# Fitting a helical minibinder to CheW

The target is CheW, a chemotaxis protein from a Leptospiraceae bacterium. Structures and binding outcomes here are all computed predictions, not measurements.

Target sequence: MRKICTFKVNETSFGIDVLKVLGVLFQTDVVRVPHANKSIQGVILHRGQILTVVDLRKKFEMPDRAPDQKPLHTIVKTKRGLVSFLVDEVGEIQDIQQNTRMEISKQVMGIDSFFVSHSYKINGVLLSIIDAEKIIDMKSELSM

Starting binder: NNGLTKEERDKIILWKFFKIAGKALKEIEAAKKKDRKAIKKKYSKKLNKYIKKLVELPLLAEDSKAALKKIDNYVQ

This is the structural model for those sequences.
């Protein structure tokens, strides 16, 4: 992991390995799925495939977006196939340097450390690398 | 160039395009209709630079063209 696609969710910086990113979509119609987990906004059709849409604000227990705020879909490769993560803003590409690594803690990140694989401080900014597999893992596996 | 695979370079270009396109669209959506052409023009050099690279990459070109179309729809 050496190049990170960075993005913001509620003003907090996150990242994911560039090799896991397959695309970005603007303002695509989401078909809502009744009674899904609250973090699941619904599904989208992309290149003939149905992709689950995870709202990272809800997953990280952050406030909802303002009504006029329009998120972006980041299409991500996982072991279970392609998924969409809703993010608020696309950020810079960052290089990872081992000497910038920080300890993972909820107090520093403001979110559950379970969803973060690595943290770095790069040019004064905390960057938390998300664990896409844990984000898409439905709620039953950790406590059961 | 020597430290990056082709796949990494292509995805970096894609991400950089969407960073600029996302910023442009956000500014255009927030602006009055009369100002939207000027905002699109402000970003057009960088967007054209990246889109030229992306149209040679078939799987990535479709998403990038769709983003430009959404920007253009707001300017109309």
């Amino acid at each position: 992991m050496r190049k990170i696609c960075t993005f913001k969710v509620n003003e907090t910086s996150f990242g994911i390995d560039v090799l896991k990113v397959l695309g970005v979509l603007f303002q695509t119609d989401v078909v809502r799925v009744p009674h899904a987990n609250k973090s699941i906004q619904g599904v989208i059709l992309h290149r003939g495939q149905i992709l689950t849409v995870v709202d990272l604000r809800k997953k990280f227990e952050m406030p909802d977006r303002a009504p006029d705020q329009k998120p972006l879909h980041t299409i991500v490769k996982t072991k279970r196939g392609l998924v969409s993560f809703l993010v608020d803003e696309v950020g810079e590409i960052q290089d990872i340097q081992q000497n910038t690594r920080m300890e993972i803690s909820k107090q520093v990140m403001g979110i559950d450390s379970f969803f973060v694989s690595h943290s770095y401080k790069i040019n004064g900014v905390l960057l938390s690398i998300i664990d896409a597999e844990k984000i898409i893992d439905m709620k039953s596996e950790l406590s059961m | 160039n020597n430290g990056l695979t082709k796949e990494e370079r292509d995805k970096i270009i894609l991400w950089k395009f969407f960073k600029i396109a996302g910023k442009a669209l956000k500014e255009i959506e927030a602006a009055k209709k009369k100002d939207r052409k000027a905002i699109k023009k402000k970003y057009s050099k960088k967007l054209n630079k990246y889109i030229k690279k992306l149209v040679e990459l078939p799987l990535l070109a479709e998403d990038s063209k769709a983003a430009l179309k959404k920007i253009d729809n707001y300017v109309q």

The 76-residue binder lays its first helix across a surface made largely of CheW strands, running from the target's K3 and L19, past V24 and V90, to F26 and Q27. Its third helix sits alongside, reaching the target's L25, F26 and R47. Each candidate makes substitutions in the best design so far and is compared with it.

## 1. D63->E and Y74->E

Binder D63, in the third helix, touches target L25 and forms a salt bridge with R47. Further along, Y74 hydrogen-bonds to target K70. The result is a predicted loss. E63 keeps the bridge and trades target L25 for H46, while E74 finds no lasting partner. Either substitution could be responsible.

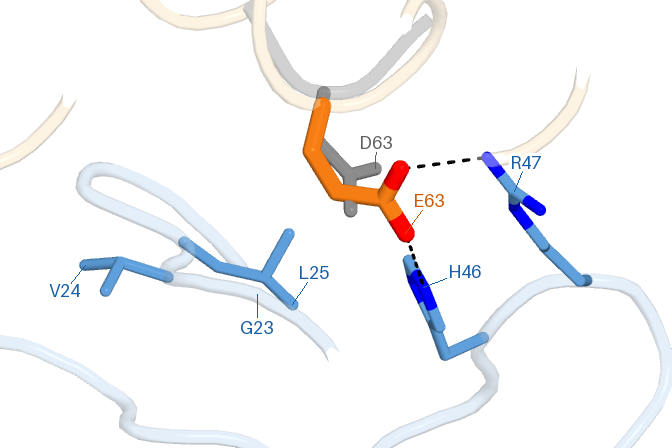
D63->E near target L25, H46 and R47, with the old side chain gray, the new one orange and target residues blue. Only one of the repeated predictions is pictured each time, with dashes for its possible hydrogen bonds; the discussion ignores those that don't recur across predictions.

## 2. F18->W, L60->V and E62->R

Binder F18, in the first helix, rests against target V24 and F26, while L60 and E62 only graze the target around R47. This candidate scores below the starting design. W18 also reaches target L25 and L72, but binder A21 loses target F26. The larger ring may displace its neighbors, or R62 may repel target R47.

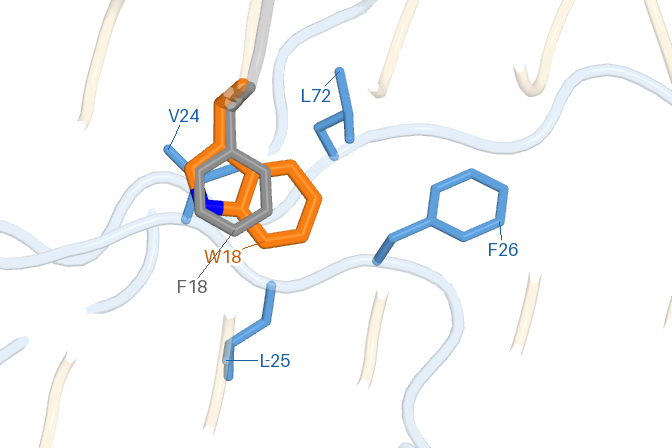
F18->W with target V24, L25, F26 and L72.

## 3. F18->L, A21->G and Y74->F

Binder F18 and A21 both lean on target F26, and Y74 bonds to target K70. The candidate is predicted to bind far worse, with no reliable bound structure. Trimming two side chains beside F26 may weaken the packing, and glycine tends to loosen helices.

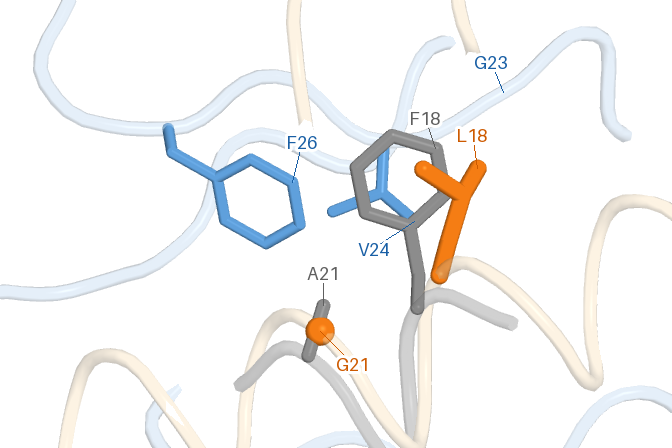
F18->L and A21->G near target G23, V24 and F26.

## 4. G3->A and A21->R

Binder G3, in the opening loop, hydrogen-bonds through its backbone to target R2, and A21 meets target F26. A large predicted loss follows, and the model cannot place the binder confidently. Arginine may be too bulky beside F26, though G3 could also matter.

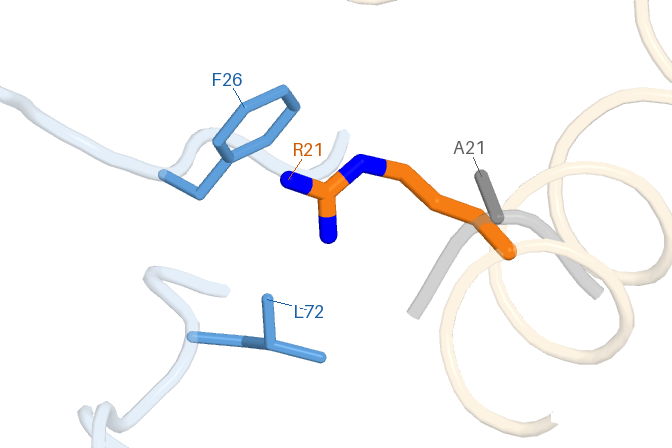
A21->R beside target F26 and L72.

## 5. L4->Q and F18->M

Binder L4 lies against target K3, and F18 against V24 and F26. The score is essentially unchanged, so the starting design stays. Q4 lets go of K3, while M18 keeps both partners, suggesting that a flexible nonpolar chain can stand in for the ring.

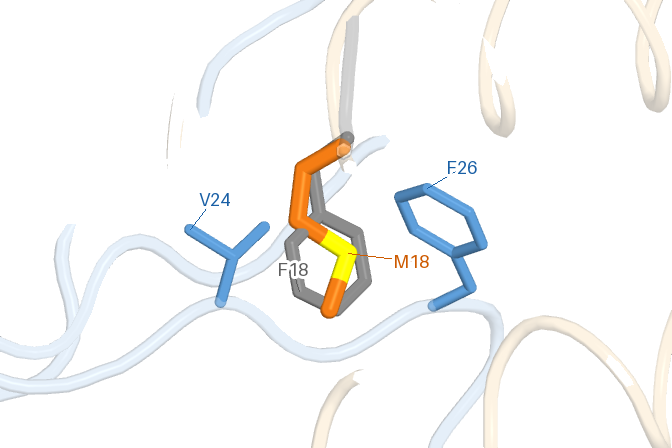
F18->M against target V24 and F26.

## 6. K11->A

Binder K11, in the first helix, lies along target V18, L19 and V21 and hydrogen-bonds to the backbone of L19 and V21. Alanine is predicted to bind much more weakly, leaving no dependable pose. Lysine probably does two jobs that a methyl group cannot: its stem covers nonpolar surface and its amine engages backbone carbonyls.

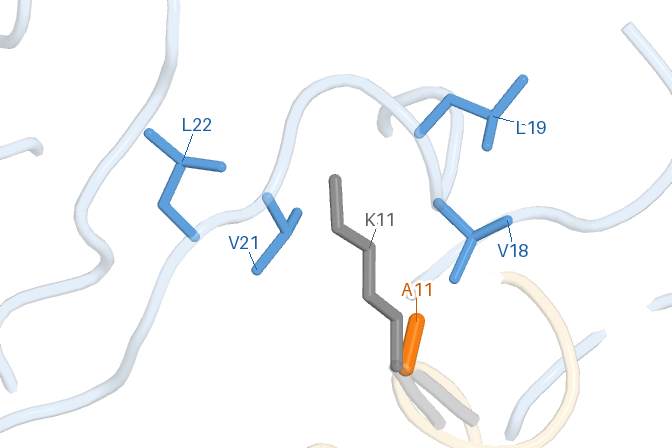
K11->A overlaid on the earlier pose, with target V18, L19, V21 and L22.

## 7. E7->F, E8->P and A21->G

Binder E7 and E8 touch target L19, E8 also pairs with target R2, and A21 contacts target F26. This candidate is far inferior by the score, and its placement is uncertain. Losing the salt bridge could hurt, as could putting proline and glycine in one helix.

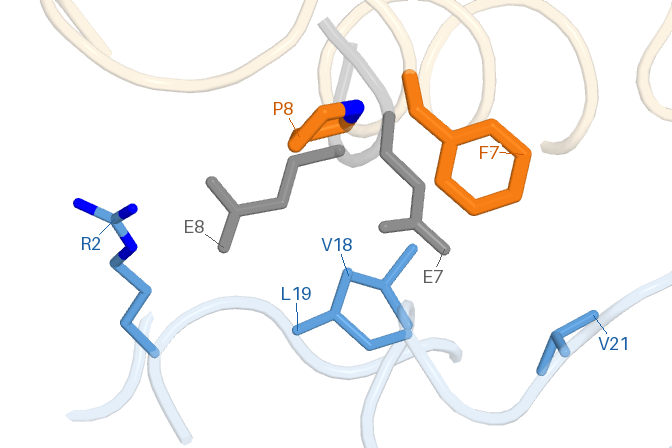
E7->F and E8->P overlaid on the earlier pose, near target R2, V18 and L19.

## 8. G22->L and L25->E

In the binder's first helix, G22 skims target F26 and L25 presses against it. The candidate scores far below the starting design, without a convincing complex. Leucine may crowd position 22, and glutamate is a poor partner for an aromatic face.

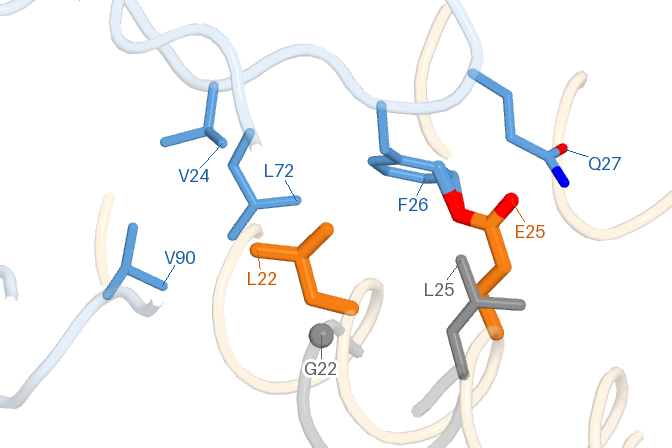
G22->L and L25->E around target F26, Q27 and L72.

## 9. I12->M, L14->I and L59->G

Binder I12 contacts target K3 and I93, L14 brushes target L22 and G23, and the backbone of L59 bonds to target R47. The trio is predicted to bind worse. Those contacts all survive, so they explain little, although binder W15 loses its hydrogen bond to target T6.

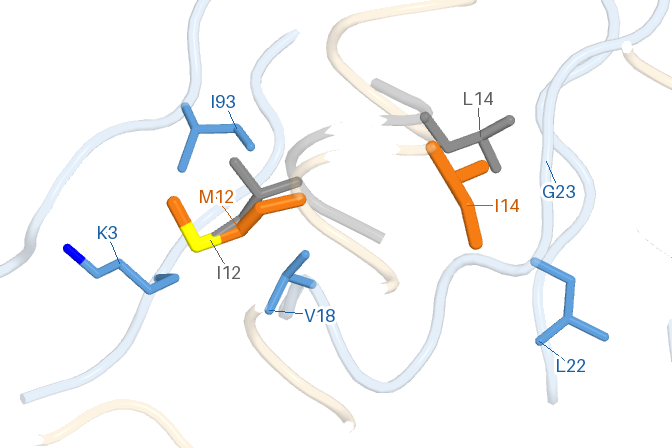
I12->M and L14->I near target K3, L22, G23 and I93.

## 10. W15->F

Binder W15 nestles among target C5, T6, F7, V21, V24, T74, V90 and I93, hydrogen-bonding to the backbone of T6 and G91. Phenylalanine brings a large predicted loss and no trustworthy pose. The smaller ring probably underfills the pocket, and it lacks tryptophan's hydrogen-bonding NH.

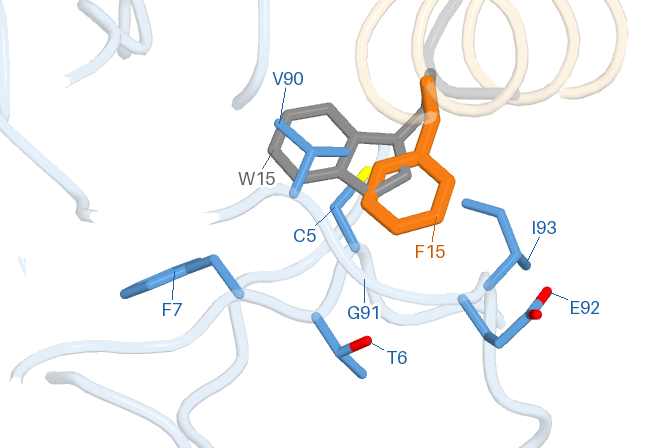
W15->F overlaid on the earlier pose, among target C5, T6, F7, V90 and I93.

## 11. G22->S and L59->D

Binder G22 scarcely reaches target F26, and L59 holds target R47 through its backbone. This pair is predicted to bind better and becomes the best design so far. S22 settles against target F26 and L72, while D59 keeps the backbone bond. Serine may fill a small gap, and a negative charge may suit nearby R47, but their contributions cannot be separated.

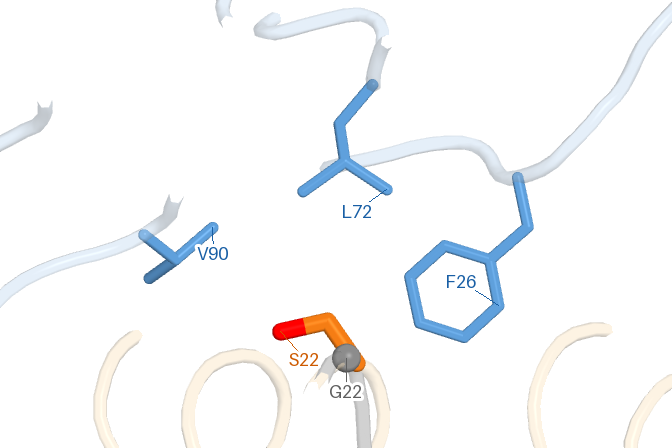
G22->S with target F26, L72 and V90.

## 12. F18->I, L60->V and D63->A

Binder F18 covers target V24 and F26, L60 grazes target L22 and R47, and D63 now bonds to target H46 as well as R47. The predicted loss is large. I18 adds target G23 and V90, but V60 and A63 make no steady contact. Giving up D63's polar bonds with nothing in return is a plausible cause.

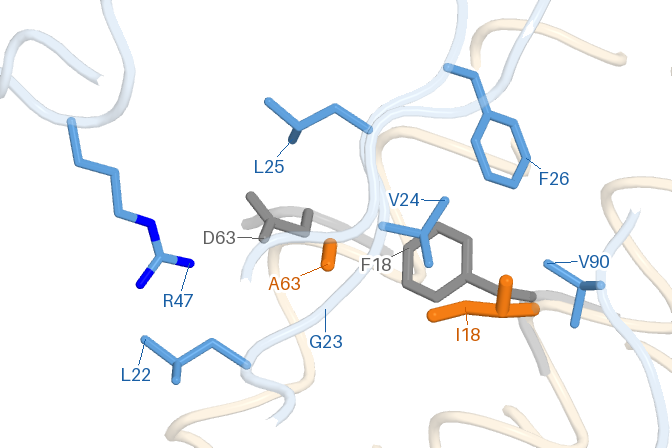
F18->I and D63->A near target V24, L25, F26 and R47.

## 13. L4->D and D63->W

Binder L4 touches target K3, and D63 engages target H46 and R47. The candidate is predicted to bind far more weakly, with no credible docking. Since candidate 5 tolerated losing L4's contact, suspicion falls on a rigid, oversized W63.

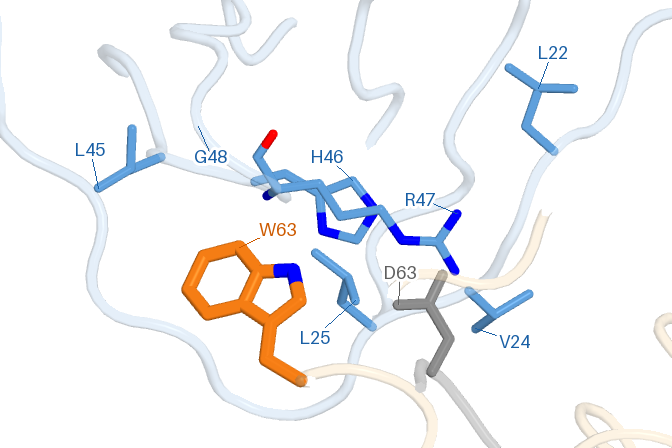
D63->W overlaid on the earlier pose, near target L25, H46 and R47.

## 14. Y74->A

Binder Y74 hydrogen-bonds to target K70 at the edge of the interface. Alanine gives a predicted gain and is carried forward. A74 has no steady target contact, while binder F18 picks up target G23. The hydrogen bond appears dispensable. Alanine may help by favoring the helix, but the contacts do not settle why.

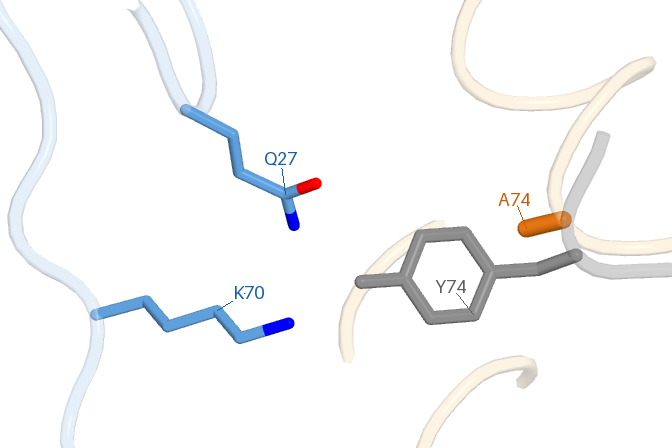
Y74->A near target Q27 and K70.

## 15. S22->A and L57->A

Binder S22 sits against target F26 and L72, while L57, in a loop, has no regular target partner. The candidate scores level with the best design so far and is not kept. A22 retains L72 alone, suggesting that serine's hydroxyl is not essential.

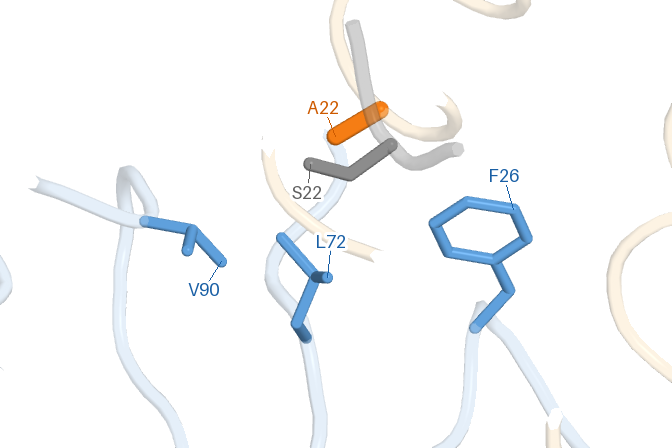
S22->A with target F26, L72 and V90.

## 16. L14->G, S22->A and D63->M

Binder L14 lightly touches target L22 and G23, and S22 meets target F26 and L72. D63 contacts target L25 and bonds to H46 and R47. This combination is superior by the score, and all three substitutions are kept.

G14 makes no steady contact, and A22 holds both partners. M63 gives up the salt bridge but spreads across target L22, G23, L25, H46 and I75. Methionine may fit this largely nonpolar patch where alanine is too short and tryptophan too bulky, perhaps using room vacated by binder L14. No candidate tests it alone.

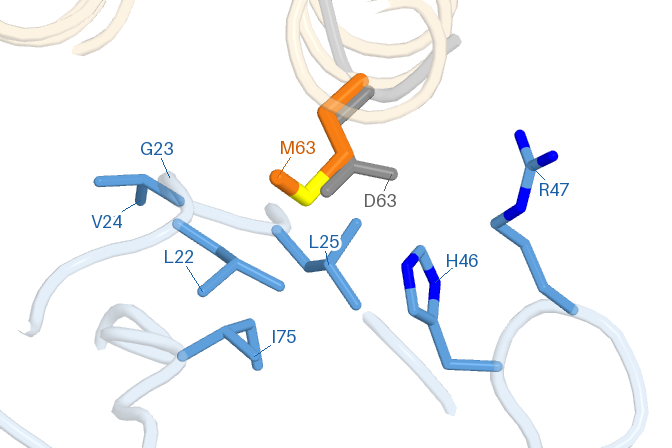
D63->M among target L22, G23, L25, H46, R47 and I75.

## 17. A21->S and A22->V

Binder A21 and A22 both touch target F26, and A22 also meets L72. The pair is predicted to bind worse. S21 keeps F26 and V22 adds target V90, so lost contacts are not the explanation. Both residues favor helices less than alanine, and valine may be a tight fit.

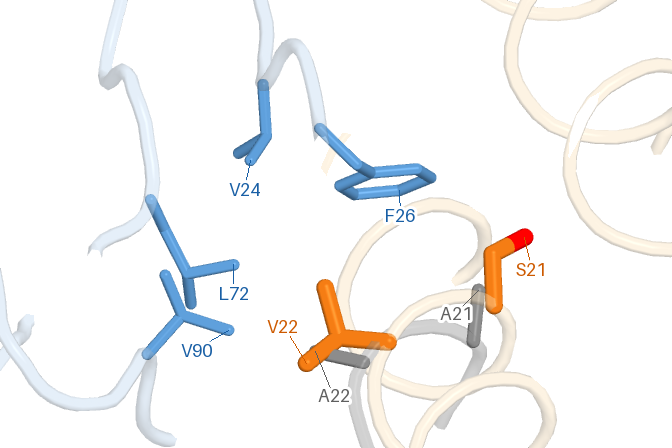
A22->V and A21->S near target V24, F26, L72 and V90.

## The final design

Candidate 16 is the overall best, carrying L14->G, G22->A, L59->D, D63->M and Y74->A. It is predicted to bind far more tightly than the start, with a confidently modeled interface.

Final sequence: NNGLTKEERDKIIGWKFFKIAAKALKEIEAAKKKDRKAIKKKYSKKLNKYIKKLVELPDLAEMSKAALKKIDNAVQ

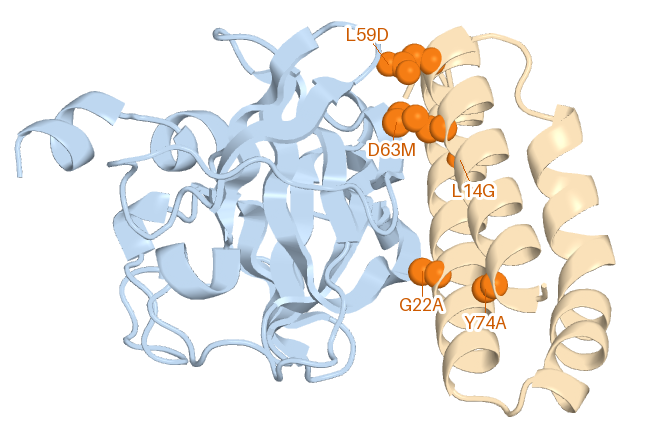
The final complex, with CheW pale blue, the binder pale orange and side chains changed from the start as orange spheres.

## What CheW wants from a binder

The predictions most clearly favor tryptophan at binder position 15, in the pocket around target F7, V24 and I93, and lysine at 11, reaching the backbone of target L19 and V21. A single substitution at either brought a large predicted loss. Binder K19's salt bridge to target E92 persists but was never tested.

The remaining preferences rest mostly on combined substitutions. Around target V24 and F26, the predictions favor phenylalanine or methionine at binder position 18, alanine at 21, alanine or serine at 22, and leucine at 25. In the third helix, they favor methionine at 63, with acidic D59 and E62 pairing with target R47 in the final model. Position 74 scores better as alanine than as tyrosine.

They argue against shrinking K11 or W15, bulky residues at binder positions 21 and 22, proline at 8, and alanine or tryptophan at 63.